# A helical minibinder against an archaeal nucleotidyltransferase domain

The starting design is a 92-residue minibinder that lays three helices against a nucleotidyltransferase domain protein from Archaea. Structures and binding effects here are all computed, with outcomes judged by scoring predicted complexes rather than by measurement.

Target sequence: MDKKQVREIEWLLKKIKMKYRDAKILLFGSRARGDYLESSDYDLLVLSDDFENMPFRKRLDEIYELVDRAVNVEIICLTHKEFNKRRNELSIIKEIAKEGLVV

Starting binder sequence: MYIKDVLKYLLRFILSFDDKDIKSSKYYKVALEYYNRFVKEGEETVSEEEIFDIIYIAVKFIRKNSGLDSKDSQRLRRYLYDLFFELLEEEQ

Binder helix 3 lies along the target's Leu90 to Glu95. Helix 4 is central, covering target Phe28, Phe56, Ile76 and Ile92 and forming salt bridges to Arg86, Asp41, Asp43 and Glu74. Helix 5 follows the target helix bearing Arg57, Asp61 and Tyr64. Every replacement is in the binder, and each mutant is compared with the incumbent, the best design so far.

## Helix 5 and the target's Arg57–Tyr64 face

R77Q is predicted to be helpful and becomes the incumbent. Arg77 hydrogen-bonds to target Tyr64 and the Ile75 backbone, whereas Gln77 rests against target Leu60. Binder Phe52 also reaches target Ile92. A shorter, neutral side chain may suit this partly hydrophobic spot better.

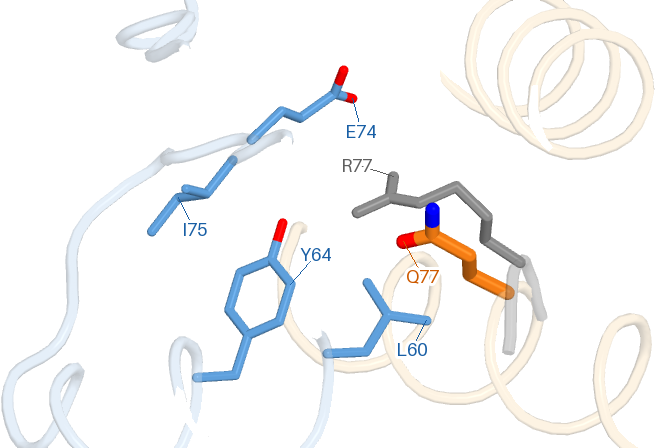
R77Q near target Leu60, Tyr64 and Ile75, with the old side chain gray, the new one orange and target residues blue. Here and below, any dashes link polar atoms that lie close in one sampled model; the text follows the consensus of the predictions, so the two can differ.

Q74D+R78F is far inferior by the score. Asp74 only grazes target Tyr64, against which the glutamine sits. Phe78 meets target Arg57, Leu60 and Tyr64 but gives up the salt bridge to Asp61, and binder Ser70 loses a backbone hydrogen bond to the target. Either replacement could be responsible.

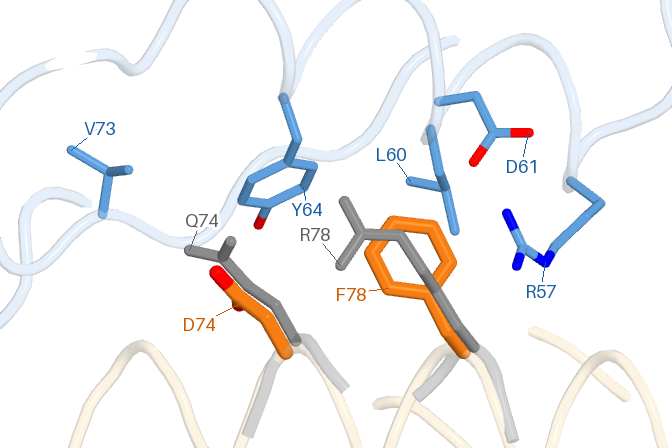
Q74D+R78F with target Arg57, Leu60, Asp61 and Tyr64.

R37Y+R78E is predicted to be harmless, leaving the incumbent in place. Position 37 goes from brushing target Leu90 to no stable contact, while binder Tyr34 gains a hydrogen bond to that residue's backbone. Glu78 trades a like charge near target Arg57 for one near Asp61. The Asp61 salt bridge thus looks dispensable, perhaps because either charge meets mixed surroundings.

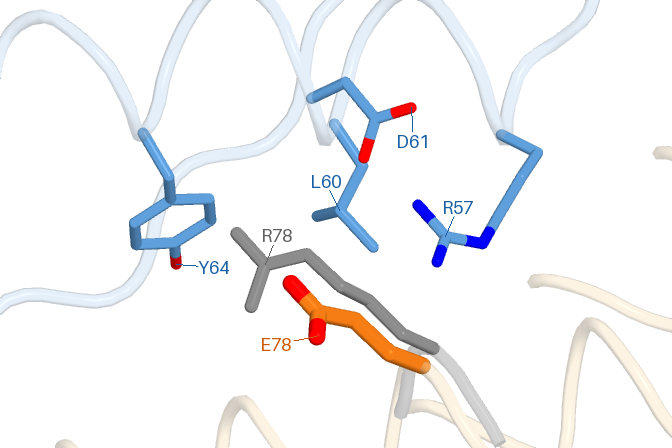
R78E with target Arg57, Leu60 and Asp61.

Q74R makes no appreciable difference to the score. Both side chains lie against target Tyr64, which their long aliphatic stems can probably do equally well.

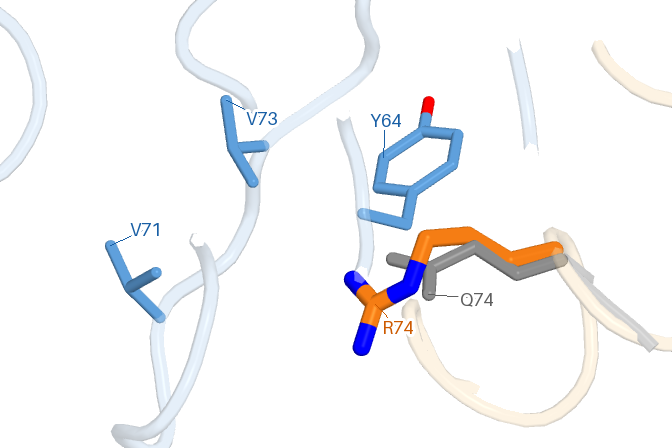
Q74R with target Tyr64 and Val73.

## The hydrophobic center and its acidic border

Y56R is predicted to diminish binding sharply. Tyr56 touches target Ile76 and Ile92, but arginine keeps only Ile76. Binder Phe52 also loses Ile92, and binder Asp53 loses its hydrogen bond to that residue's backbone. A charge in this nonpolar patch seems to unsettle its neighbors.

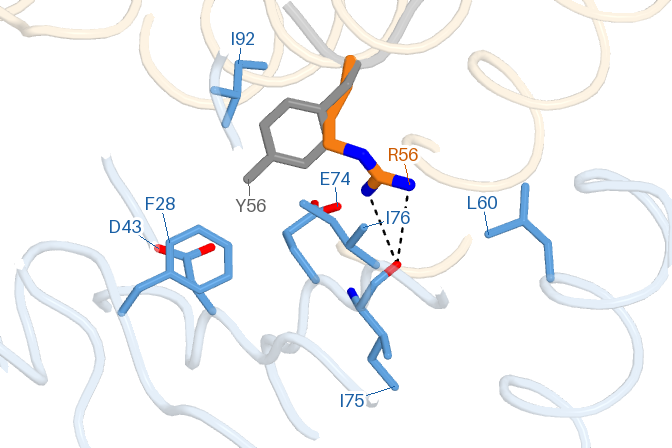
Y56R with target Phe28, Ile76 and Ile92.

Y27F is predicted to be advantageous and is carried forward. Phenylalanine retains target Ile92 and adds Ile96, plausibly because the ring settles among hydrophobic side chains more easily without a hydroxyl. Binder Tyr56 gains a hydrogen bond to target Glu74, and binder Lys60 a salt bridge to Asp41.

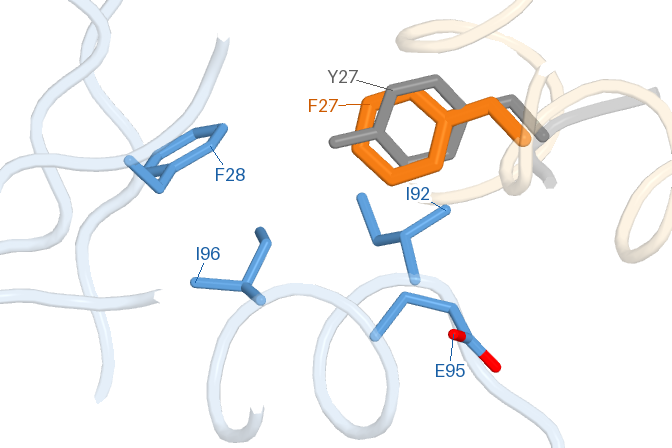
Y27F with target Phe28, Ile92 and Ile96.

E49D+F52Y+R63E is inferior by the score. Asp49 pairs with target Lys85 but leaves Phe56, and Tyr52 lacks the phenylalanine's contact with target Ile76. Glu63 turns salt bridges to target Asp41 and Glu74 into like-charge approaches. Repulsion is a likely contributor, though it is not tested alone.

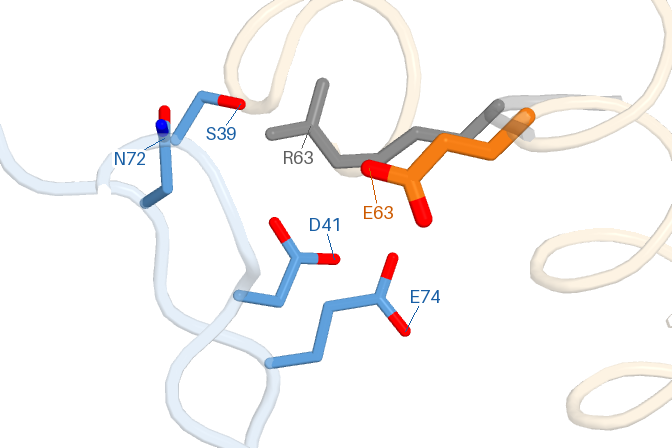
R63E with target Asp41, Asn72 and Glu74.

R63K+Q74R is predicted to be tolerated, without displacing the incumbent. Lys63 keeps both salt bridges but drops a hydrogen bond to target Asn72, suggesting that either positive side chain serves. Arg74 gains a hydrogen bond to the target's Val73 backbone as binder Ser70 loses one.

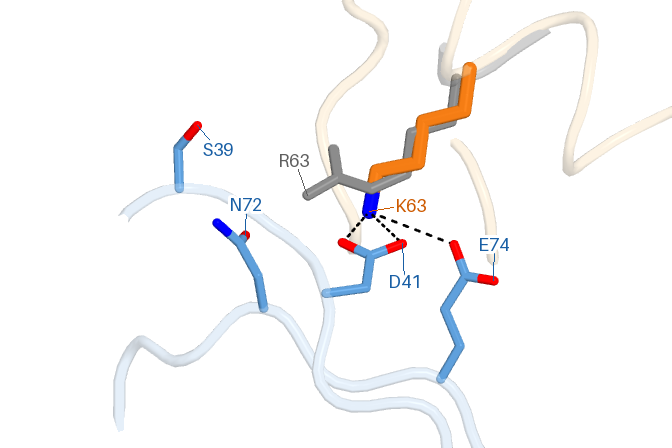
R63K with target Asp41, Asn72 and Glu74.

## Helix 3 and the adjoining contacts

K26P+Y56V is predicted to boost binding, and both replacements are kept. Pro26 touches target Glu95, as the lysine does. Val56 forfeits the hydrogen bond to target Glu74 but holds Ile76 and Ile92, so a small hydrophobe appears sufficient. Helix 3 shifts its contacts away from target Leu90, with Phe27 adding target Phe28 and Glu95, and Val30 adding Ile92. The credit cannot be divided between the two.

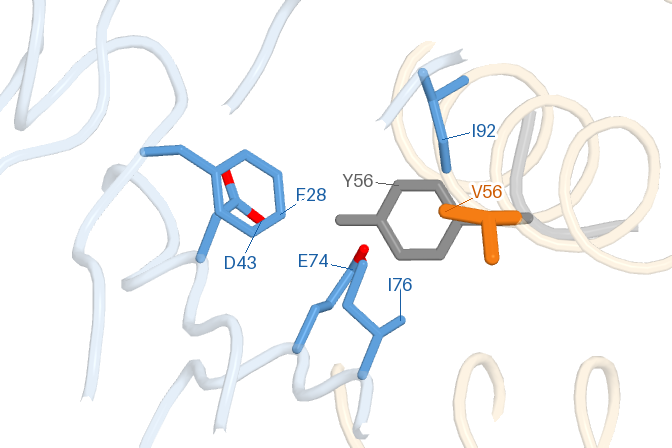
Y56V with target Glu74, Ile76 and Ile92.

E33K leaves the score about level. Either side chain leans on target Leu90, a contact that seems indifferent to charge.

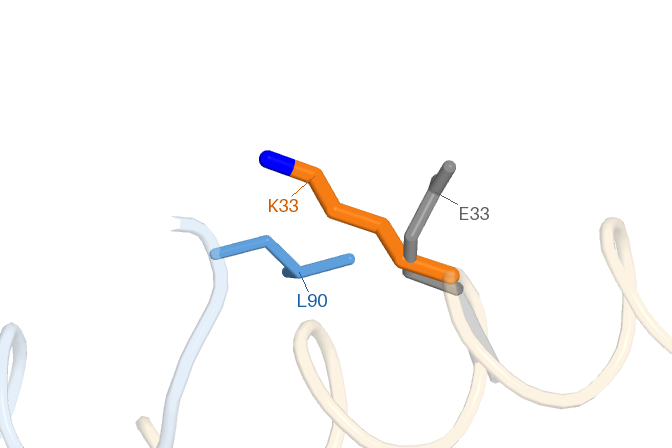
E33K with target Leu90.

F27D+V30K+Y81F is predicted to be severely damaging. In the incumbent, Phe27 and Val30 cover the target's Ile92 region, and Tyr81 lies on target Phe56, Arg57 and Leu60. The mutant has no reliable docked arrangement, so its contacts are unknown. Putting charges on a hydrophobic patch is a plausible cause, but Y81F may contribute.

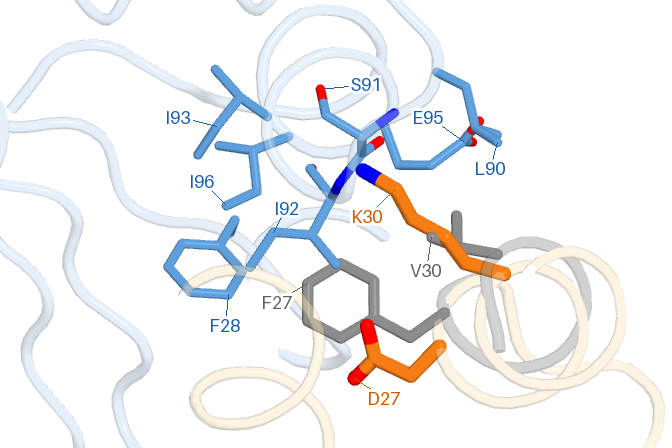
F27D+V30K, laid onto the earlier design's pose, with target Phe28, Ser91, Ile92 and Ile96.

## Polar flanks and neighboring side chains

E49N+R63K+Q74R is superior by the score and becomes the incumbent. Asn49 keeps its backbone hydrogen bond to target Arg86, shedding both a salt bridge to Lys85 and a like charge near Glu89. Lys63 retains its salt bridges and adds a hydrogen bond to target Asn72, Arg74 stays on target Tyr64, and binder Tyr34 engages target Leu90. The earlier neutrality of R63K+Q74R hints at a role for E49N, but the background has changed since then.

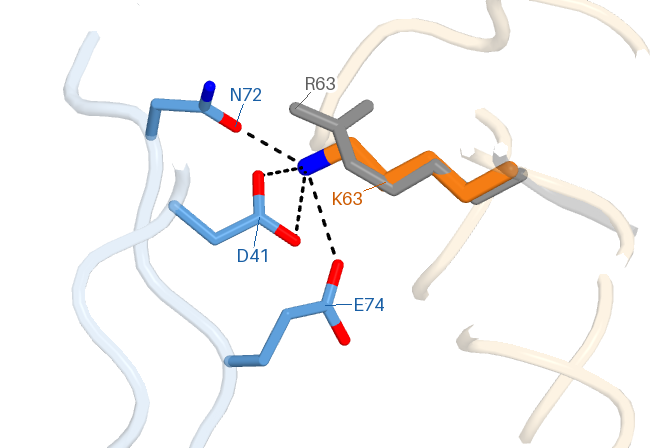
R63K with target Asp41, Asn72 and Glu74.

S73A is predicted to be harmless but brings no gain. Alanine cannot make the serine's hydrogen bond to target Glu74, which therefore seems to contribute little.

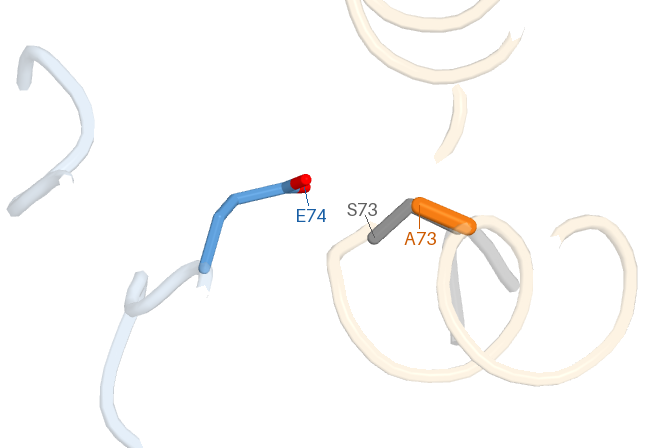
S73A with target Glu74.

P26Y+K63L+Y81F is predicted to be very harmful. Tyr26 still meets target Glu95, but Leu63 abandons the salt bridges to target Asp41 and Glu74, and Phe81 keeps only target Leu60. Binder Phe27, Val30 and Val56 also lose contacts, despite new hydrogen bonds from binder Asn49. The losses are too widespread to assign to one replacement.

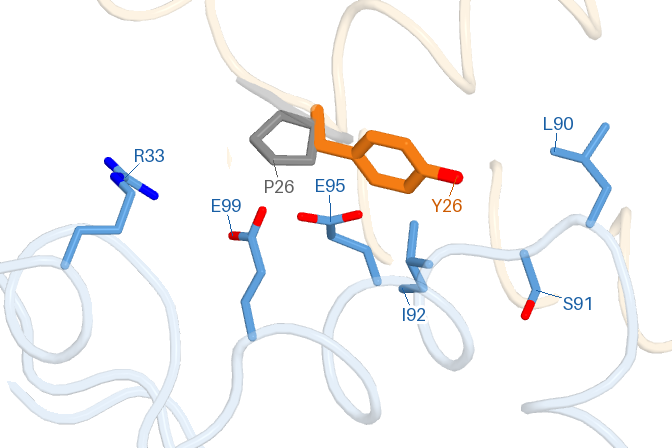
P26Y with target Ile92, Glu95 and Glu99.

With F85M, predicted binding is essentially unchanged. Phe85 only skims target Arg57 and methionine finds no lasting partner, as expected at the interface's edge.

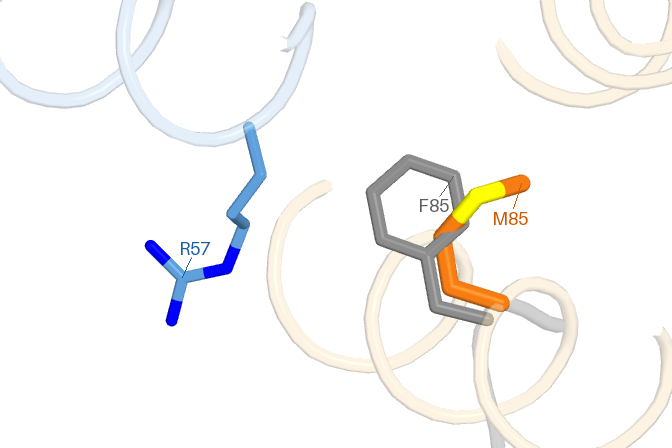
F85M with target Arg57.

N49F+S73K is predicted to diminish binding. Phe49 spreads over target Phe56, Glu82 and Arg86 but loses the backbone hydrogen bond to Arg86. Lys73 touches target Asn72 instead of bonding to Glu74. Since Ala73 does without that bond, added bulk at either site or the lost Arg86 bond is a likelier explanation.

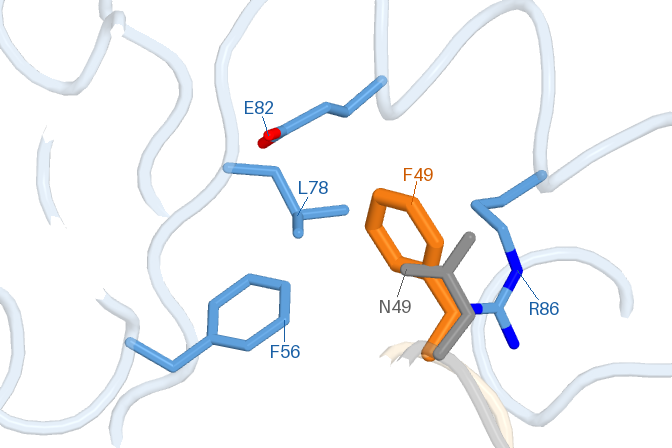
N49F with target Phe56, Glu82 and Arg86.

Y34E is predicted to be tolerated, and the incumbent stands. Glutamate loses both the packing and the backbone hydrogen bond that tyrosine makes with target Leu90, suggesting that this contact is optional.

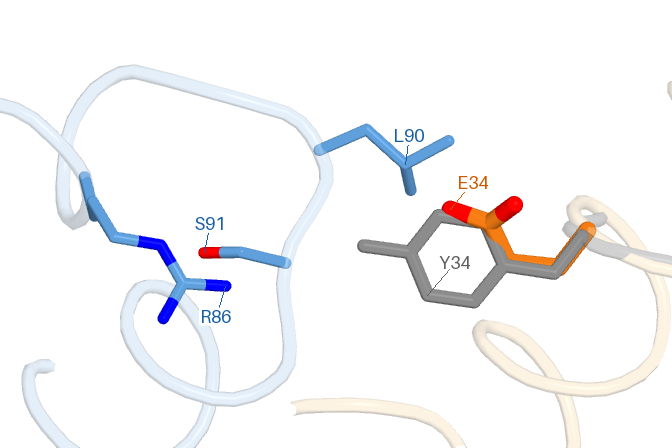
Y34E with target Leu90 and Ser91.

K40E+F52E+Y81L scores about the same as the incumbent. Loop position 40 has no stable target partner in either form. Glu52 gives up target Ile76 and Leu78 but keeps Phe56 and forms a salt bridge with Arg86, which may compensate. Leu81 holds target Phe56 and Arg57 while losing Leu60.

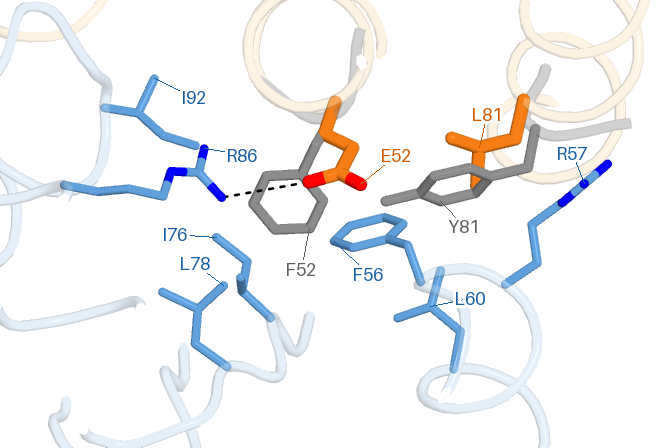
F52E+Y81L with target Phe56, Arg57, Ile76 and Arg86.

## The resulting interface

The best design carries K26P+Y27F+E49N+Y56V+R63K+Q74R+R77Q. It is far superior to the start by the score, and its interface is predicted with confidence.

Final binder sequence: MYIKDVLKYLLRFILSFDDKDIKSSPFYKVALEYYNRFVKEGEETVSENEIFDIIVIAVKFIKKNSGLDSKDSRRLQRYLYDLFFELLEEEQ

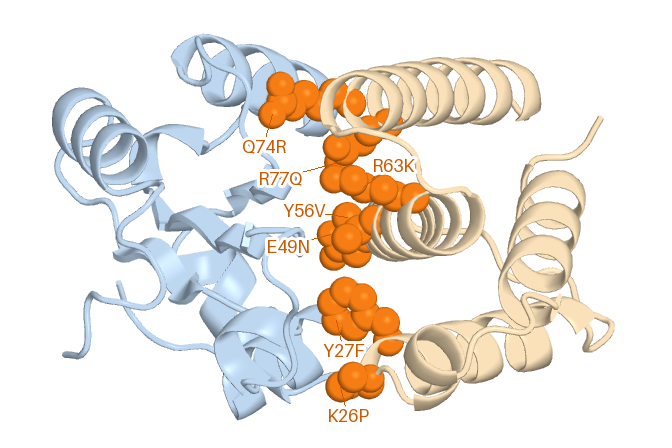
The final complex, with the target pale blue, the binder pale orange and side chains that differ from the start as orange spheres.

The predictions favor nonpolar cover for the target's Phe28, Ile76, Ile92 and Ile96, supplied by binder Phe27 and Val56, with Val30 and Ile57 alongside. They disfavor arginine at binder position 56 and, less certainly, charges at 27 and 30.

Around that center, they favor lysine or arginine at binder position 63 facing target Asp41 and Glu74, and a small neutral residue such as Asn49 beside target Arg86. Binder Asp53 and Lys60 pair with target Arg86 and Asp43 in the final model, though neither is varied. On helix 5, glutamine is preferred to arginine at 77, glutamine or arginine suits 74, and tyrosine or leucine can serve at 81.

Binder positions 33, 34 and 85 look permissive, and 73 accepts alanine. Asp74, Phe78, Asp49, Phe49, Tyr52, Tyr26, Glu63, Leu63, Lys73 and Phe81 occur only in inferior combinations, so they merit caution without being individually ruled out.